# Fitting an Antibody to a Helical Face of an HPt Domain

The target is an HPt domain-containing protein from Citrobacter koseri, a member of a family known for relaying phosphoryl groups in bacterial signaling. The binder is an antibody Fv, one VH and one VL. Both the structures and the binding effects described here were computed from models, and none has been tested in the lab.

The target's sequence: MRVAGELAGVITLPATYFHFRYTGASRCVQGEFIGKLKLRLEQRDRDKVGRMAHRINGGARMMNYTPLKETCEALEVACNNEQDWETIEQLVKCVLEDMVRFNKWLAEKS

The site poses a mixed chemical problem. Ala74, Val77, Ala78 and Leu91 offer a greasy strip along the target's helices, but acids (Glu70, Glu73, Asp98) sit among them, and Pro67, Arg101 and Trp105 lie toward one side. A binder has to bury oil and answer charge within a small area.

The starting design, numbered sequentially along each chain: VH: QVQLVESGAEVKKPGSSVKVSCKASGGSIRDLAISWVRQAPGQGPEWMGGIIIKHDYIKYAPKFQGRVTITADDFAGTVYMELSSLRSEDTAMYYCAKLQSVGVGHWFDVWGKGTTVTVSS VL: QSVLTQPPSVSAAPGQKVTISCSGSSSQLGIISFSWYQQLPGTAPKLLIYDNNKRPSGIPDRFSGSKSGTSATLGITGLQTGDEADYYCGTYDYIGSRQFVFGGGTKLTVL

A model of the two together, with the target as the first chain:
Amino acid sequence: MRVAGELAGVITLPATYFHFRYTGASRCVQGEFIGKLKLRLEQRDRDKVGRMAHRINGGARMMNYTPLKETCEALEVACNNEQDWETIEQLVKCVLEDMVRFNKWLAEKS
Amino acid sequence: QVQLVESGAEVKKPGSSVKVSCKASGGSIRDLAISWVRQAPGQGPEWMGGIIIKHDYIKYAPKFQGRVTITADDFAGTVYMELSSLRSEDTAMYYCAKLQSVGVGHWFDVWGKGTTVTVSS
Amino acid sequence: QSVLTQPPSVSAAPGQKVTISCSGSSSQLGIISFSWYQQLPGTAPKLLIYDNNKRPSGIPDRFSGSKSGTSATLGITGLQTGDEADYYCGTYDYIGSRQFVFGGGTKLTVL
């Protein structure tokens, strides 16, 4: 038996209501996060880049948007492993591309 | 568990196109990351591209960019791969496969049995 | 451009042990999680090892995997004639074009 109690008991929240509320808030927050991620990359602050990836991943996890979840996790790991800046820059580019796709996908659901 | 089945073998002429399908059973294909992987005779597998239907997310390997198109029919539970401007080097076994992801790890946990595309004059 | 390099062949007698190597480049792979696939003649590849060293259900513990830096090793002990197959390593490349890459393969002969 899967976590049937969880599914049966807690899924009473309307999916449409939850999605609408999250989608609106997530788009606003994601726009701000794009700017902050670019700035922290320019400043070559590995810790702040990794923490921004973690925060961006929060929205992706809430919406279960797999591509952005995966690139955020990769960027966070690369920062924690102190990978070189060429690697981190390429992963930031992947995160930014996936954020644009995510925002478009969210807009199409609203 | 999810099973993947490709469409039947095809023989094609150079310059034409082929469209291969992959149907899932035992679960919804919409939530899966489905890739196309080909294998020429005597060679290793080669990733061509992948799709996640629910996210309208499609990626292609650079080698195939411009020649490959991956699409899906959500209601039919089917993913398609179309390869254009065929040439003899495209003769291969074509697989659809499910890409599983956990953390930063990615691997193919389910494979179709494959289908042959033969390009000959 | 051989992102993952494997020896073309290895061989050993039944009951013995072999290892199969898979070498990658750190500058191109970024984040490394290796998987291994067994391809018996005339069949599709089958997942043998995932996430460097984990076995799917149904894979016996005489198959093992390990990772050191950007290299991976598949170990097979107690070789059986049914192990005769092609073996491929694979990993997801986050850095380049975000593609999955396979090694060229290693043919295992059990003599």

In the starting model, VH Ile52, His55 and Tyr57 covered the target's Pro67, VH Val104 sat against Val77, and VL Ile31, Tyr94 and Ile95 lined the greasy strip. VL Arg98 paired with the target's Asp98. Each mutant below was compared with the baseline, meaning the best design so far.

## VH I58Y

In the I58Y mutant, the predicted bond with the target was about as strong as in the baseline, which stayed unchanged. Ile58, in CDR-H2, had only grazed the target's Arg101. Tyr58 made a hydrogen bond to Arg101 through its backbone, while VH His106 lost its hydrogen bond to the target's Glu70. One polar contact gained for one lost may explain the even result.

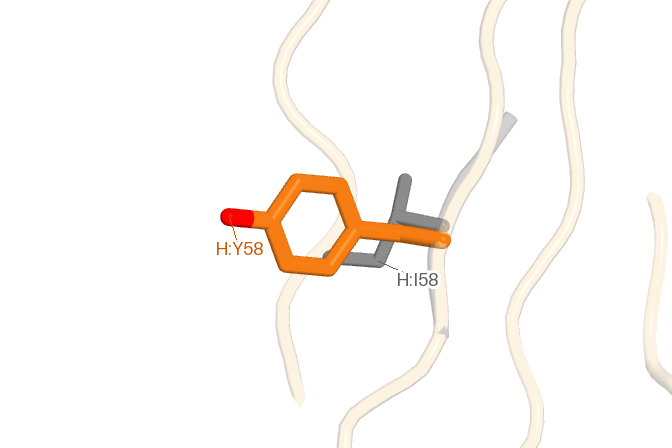
VH I58Y, with the old side chain in gray and the new one in orange; no target residue (these are drawn in blue) is close enough to appear. These views use one predicted model apiece and draw its polar contacts as dashes; the description keeps to bonds found in a majority of the models.

## VH Y57W + VH H106K + VL I95E

The predicted outcome of this triple swap for engagement of the target was essentially no change, so none of it was carried forward. Trp57 kept Tyr57's contacts with the target's Pro67 and Arg101, one flat aromatic ring replacing another. Lys106 exchanged a hydrogen bond with the target's Glu70 for a salt bridge. In CDR-L3, Ile95 had rested on Thr87, Gln90 and Leu91, and Glu95 kept only a slight touch on Gln90. The favorable charge pairing at 106 may have offset that loss, though the swaps were never separated.

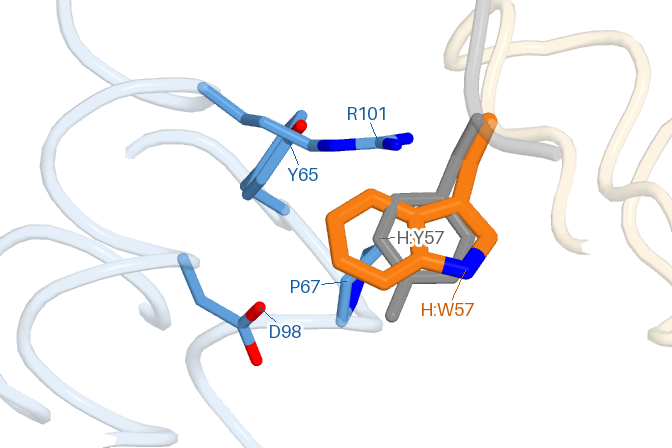
VH Y57W beside the target's Tyr65, Pro67, Asp98 and Arg101.

## VH K54P + VL Y92R + VL I95A

Together, K54P, Y92R and I95A appeared to improve predicted binding to the target, and all three entered the baseline. Directly, they seemed to give contacts away: Lys54 lost its backbone hydrogen bond to the target's Trp105, Ala95 shrank back from Thr87 and Leu91, and position 92 touched nothing firmly before or after. The gains came nearby, where VH Tyr57 hydrogen-bonded to the target's Asp98 and VH Ile58 made a backbone hydrogen bond to Arg101. VH Asp56 also no longer sat near Glu108, a fellow acid. The contacts don't show which swap mattered.

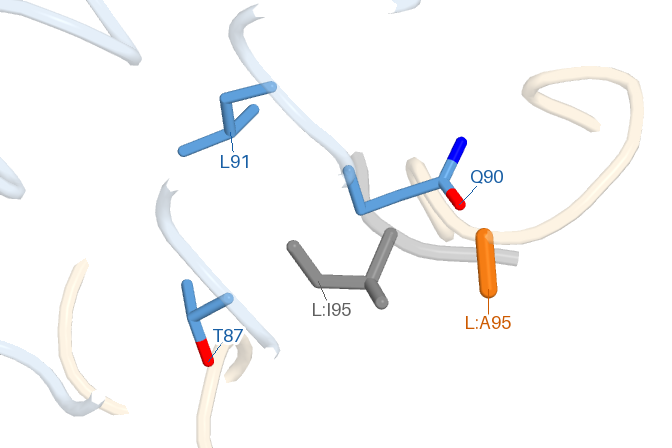
VL I95A beside the target's Thr87, Gln90 and Leu91.

## VH S101G

Given S101G, the model would expect binding that was roughly unaltered, and the baseline kept its serine. Ser101, in CDR-H3, had hydrogen-bonded to the target's Glu70; glycine has no side chain and made no lasting contact. VL Gln28 picked up a contact with Thr87, while VL Tyr94 lost one with Cys94. That single hydrogen bond was apparently worth little in this setting.

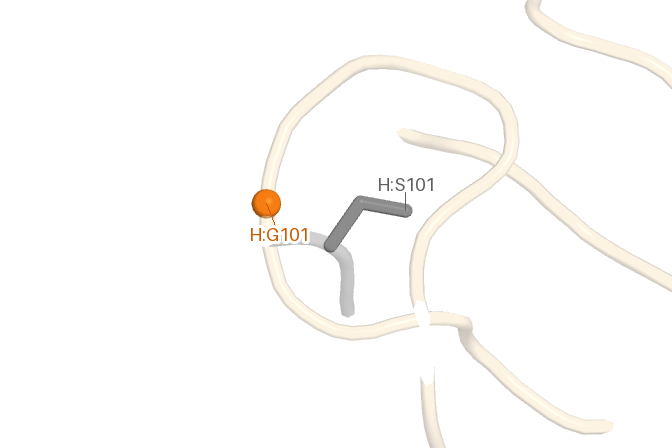
VH S101G, with the old binder laid onto the new pose; no target residue is close enough to be drawn.

## VH G103S

For G103S, the predicted outcome was a loss of affinity, and the swap was dropped. Gly103, in CDR-H3, had lightly touched the target's Glu70 and Glu73, and Ser103 reached only Glu73. The larger changes were in CDR-H2: Tyr57 no longer rested on Asp98, Ile58 lost its backbone hydrogen bond to Arg101, and Lys59 lost a salt bridge with Glu97. Even a small side chain may be too much where glycine had fitted.

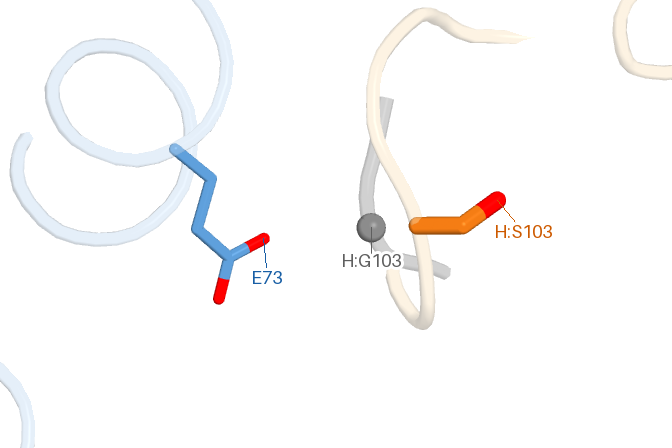
VH G103S beside the target's Glu73.

## VH H55N

In the H55N mutant, the bond with the target was predicted to be stronger than in the baseline, and Asn55 was carried forward. His55, in CDR-H2, had hydrogen-bonded to the backbone of the target's Asn64 and Thr66 while resting on Tyr65 and Pro67. Asn55 kept all of that and added a hydrogen bond to Thr66 itself, and VH Ile52 now touched Thr66 too. Asparagine's compact, polar side chain seems well suited to this loop. As the only swap, it can take the credit.

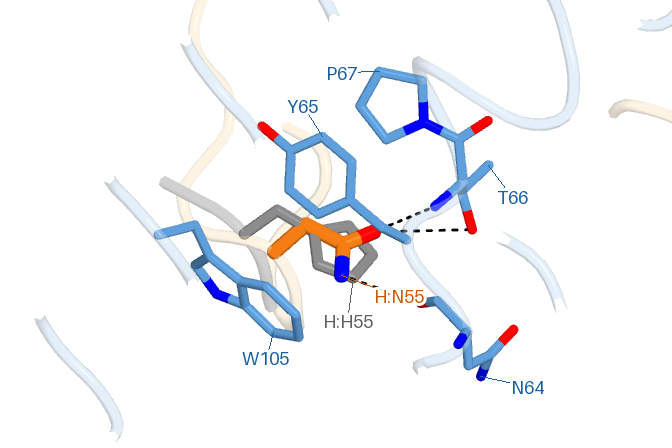
VH H55N beside the target's Asn64, Tyr65, Thr66, Pro67 and Trp105.

## VH I58P + VL G30S

The predicted outcome of I58P + G30S for engagement of the target was a loss, and neither swap was kept. Ile58 had held the target's Arg101 through a backbone hydrogen bond, and Pro58 only brushed against it. In CDR-L1, Gly30 had made no firm contact, whereas Ser30 formed a hydrogen bond with Gln83. Proline's rigid ring may have disturbed CDR-H2 by more than the new bond repaid, but the pair was tested only together.

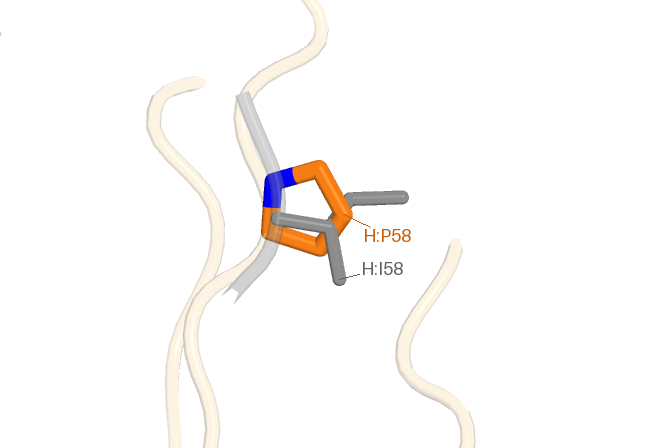
VH I58P, with no target residue close enough to be drawn.

## VH I58G + VL S27R + VL A95L

This combination appeared to impair predicted binding to the target, and the baseline stood. Gly58 lost the backbone hydrogen bond to Arg101. In CDR-L1, Ser27 gave up hydrogen bonds to the target's Asp84 and Thr87, while Arg27 made a salt bridge with Glu86. Leu95 gained contact with Thr87 and Gln90, VH Val104 met Glu73, and VH Lys59 no longer crowded Arg101, another positive charge. On paper the gains roughly match the losses, so the contacts don't explain the result.

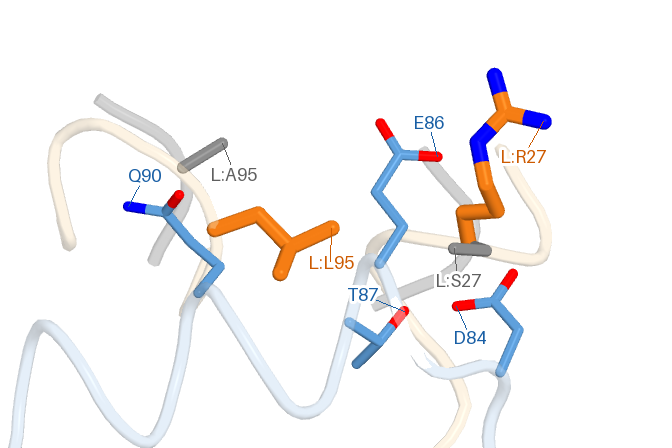
VL S27R and A95L beside the target's Asp84, Glu86, Thr87 and Gln90.

## VH I58R + VL I31R + VL Y94E

Given I58R, I31R and Y94E, the model would expect binding that was greatly diminished, and all three were discarded. Arg58 lost the backbone hydrogen bond to Arg101 and found nothing in its place. Ile31 had covered the target's Val77, Ala78 and Gln83, but Arg31 kept only Val77. Tyr94 had rested on Ala74 and Leu91, and Glu94 kept only Ala74. Hydrogen bonds from VH Tyr57 to Asp98 and from VL Ser27 to Thr87 also vanished. The likeliest reason is charge placed against a greasy surface, though the three swaps can't be ranked.

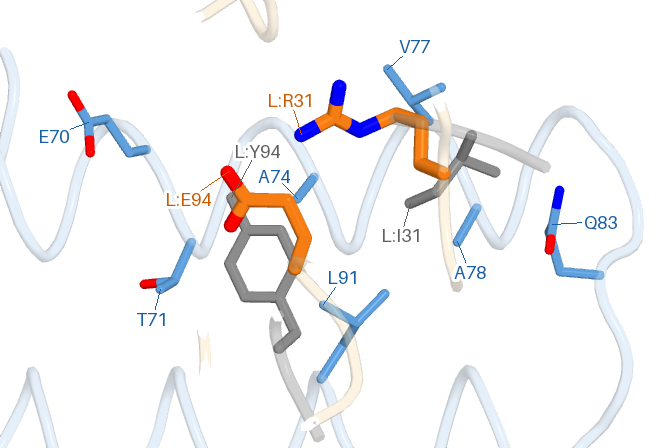
VL Y94E and I31R beside the target's Glu70, Thr71, Ala74, Val77, Ala78, Gln83 and Leu91.

## VL Y94M + VL A95I

For Y94M + A95I, the predicted outcome was a gain of affinity, and both swaps joined the baseline, returning position 95 to its original isoleucine. Tyr94 had covered Ala74 and Leu91, whereas Met94 lay against the target's Glu70 and Thr71. Ile95 rested on Gln90 and Leu91, where alanine had been too short to do much. VL Arg98 gained a salt bridge with Glu70 and a hydrogen bond to the backbone of Pro67. There were costs: Tyr57's hydrogen bond to Asp98, Ile58's to Arg101, and Val104's contact with Ala74. The extra charge pairing may have outweighed them, but the two swaps share the credit.

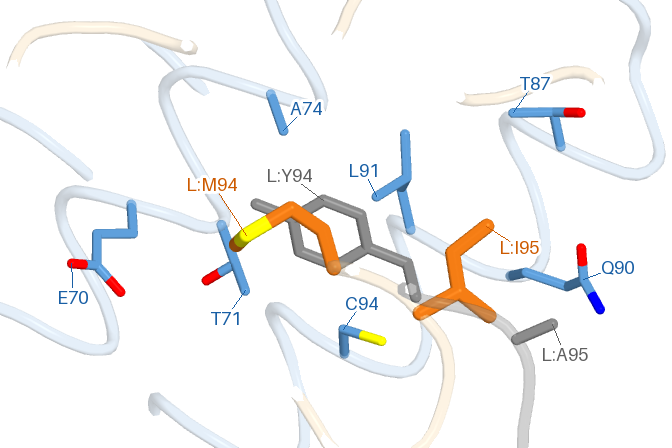
VL Y94M and A95I beside the target's Glu70, Thr71, Ala74, Thr87, Gln90, Leu91 and Cys94.

## VH I52F + VH V104T

In the I52F + V104T mutant, the predicted bond with the target was far weaker than in the baseline, which kept Ile52 and Val104. Ile52 had touched the target's Thr66 and Pro67, and Phe52 kept only Thr66. Thr104 still met Val77, as valine had. Elsewhere, VH Asn55 moved from Pro67 to Trp105, and VL Arg98 lost both its salt bridge with Glu70 and its hydrogen bond to Pro67's backbone. Phenylalanine's bulk may have shifted the fit, but this pair doesn't isolate it.

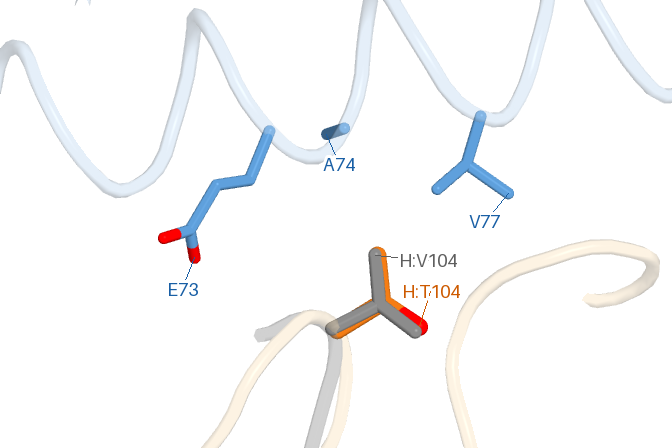
VH V104T beside the target's Glu73, Ala74 and Val77.

## VH I52E + VH N55P

The predicted outcome of I52E + N55P for engagement of the target was a loss, and the baseline was unchanged. Glu52 gave up Ile52's greasy contacts with Thr66 and Pro67 and sat near the target's Glu70, acid facing acid. Pro55 still lay against Tyr65 and Pro67 and reached Trp105, but it lost the hydrogen bonds to the backbone of Asn64 and Thr66. Both changes plausibly hurt, in unknown proportion.

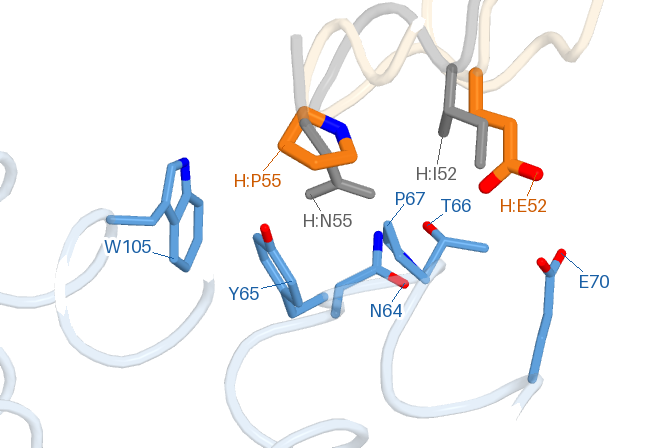
VH N55P and I52E beside the target's Asn64, Tyr65, Thr66, Pro67, Glu70 and Trp105.

## VL R92P

On its own, R92P appeared to impair predicted binding to the target, so Arg92 stayed. In this baseline, Arg92 formed a salt bridge with the target's Glu70, which uncharged Pro92 could not replace. VH His106 gained a hydrogen bond to Glu70, but VL Arg98 lost its own to Pro67's backbone. Losing a positive charge beside an acid is the simplest reading.

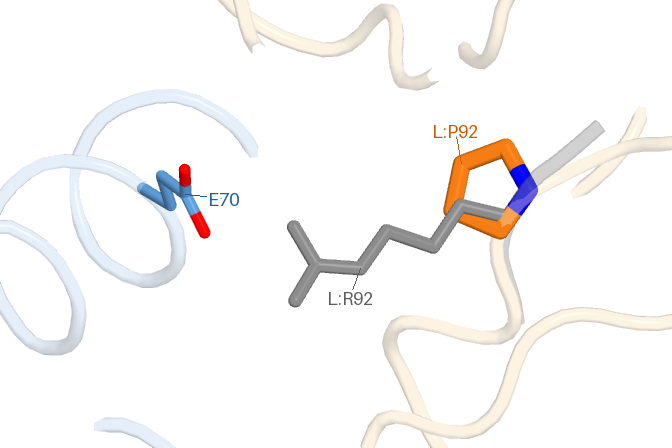
VL R92P beside the target's Glu70.

## VL S27Y + VL R98N

Given S27Y and R98N, the model would expect diminished binding, and neither was adopted. Tyr27 lost Ser27's hydrogen bond to the target's Thr87. Asn98 lost Arg98's salt bridges with Glu70 and Asp98 and its hydrogen bond to Pro67's backbone. VH His106 gained a hydrogen bond to Glu70, but that did not make up the difference. Asparagine carries no charge to offer two acids, which may be the main cost, though Tyr27 could have contributed.

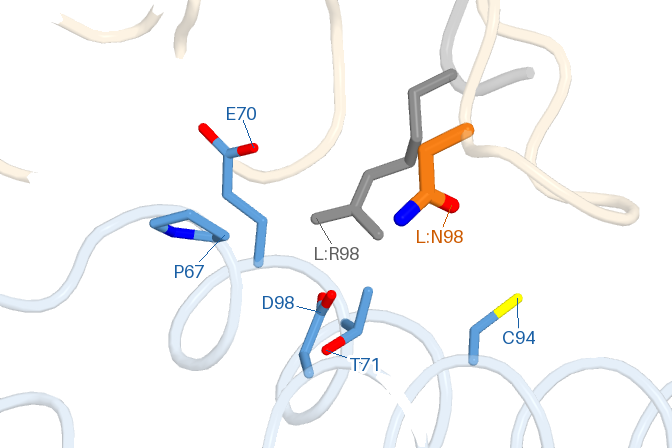
VL R98N beside the target's Pro67, Glu70, Thr71, Cys94 and Asp98.

## The best design

The overall best was the baseline set by Y94M + A95I. It differs from the start by K54P and H55N in VH and by Y92R and Y94M in VL, and it is predicted to bind far more strongly.

The final sequence: VH: QVQLVESGAEVKKPGSSVKVSCKASGGSIRDLAISWVRQAPGQGPEWMGGIIIPNDYIKYAPKFQGRVTITADDFAGTVYMELSSLRSEDTAMYYCAKLQSVGVGHWFDVWGKGTTVTVSS VL: QSVLTQPPSVSAAPGQKVTISCSGSSSQLGIISFSWYQQLPGTAPKLLIYDNNKRPSGIPDRFSGSKSGTSATLGITGLQTGDEADYYCGTRDMIGSRQFVFGGGTKLTVL

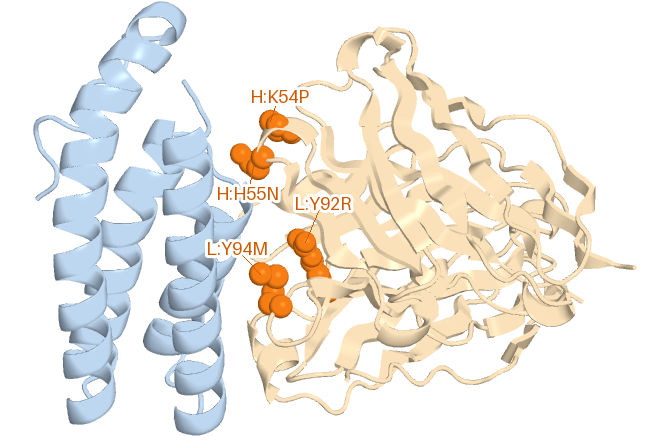
The whole final complex, with the target in pale blue, the binder in pale orange, and the side chains that differ from the start as orange spheres.

## What this target wants from a binder

The predictions favor positive charge in CDR-L3 facing the target's Glu70 and Asp98. Arg92 has the clearest support, since removing it alone cost predicted affinity; Arg98 fits the same logic, but was tested only alongside another swap.

In CDR-H2, they favor a small polar side chain at VH 55, where asparagine beat histidine on its own. Ile52 looks best left greasy and modest in size, as phenylalanine and glutamate both appeared in losing pairs. An aromatic at VH 57 suits Pro67 and Arg101. At VH 58, tyrosine was tolerated, while proline, glycine and arginine appeared only in losing combinations. The backbone hydrogen bond there is not essential, because the best design lacks it.

Against the greasy strip, the predictions favor Ile31 and Met94 in VL, and Val104 in VH, with the doubt that comes from swaps tested together. VL 95 is more forgiving: isoleucine and alanine each appeared in a winning combination, and even glutamate in a neutral one. Gly103 in VH is best left alone, while Ser101 seems dispensable.

The main things to avoid are acids near Glu70, charge laid over the greasy strip, and the loss of the arginines that answer the target's acids.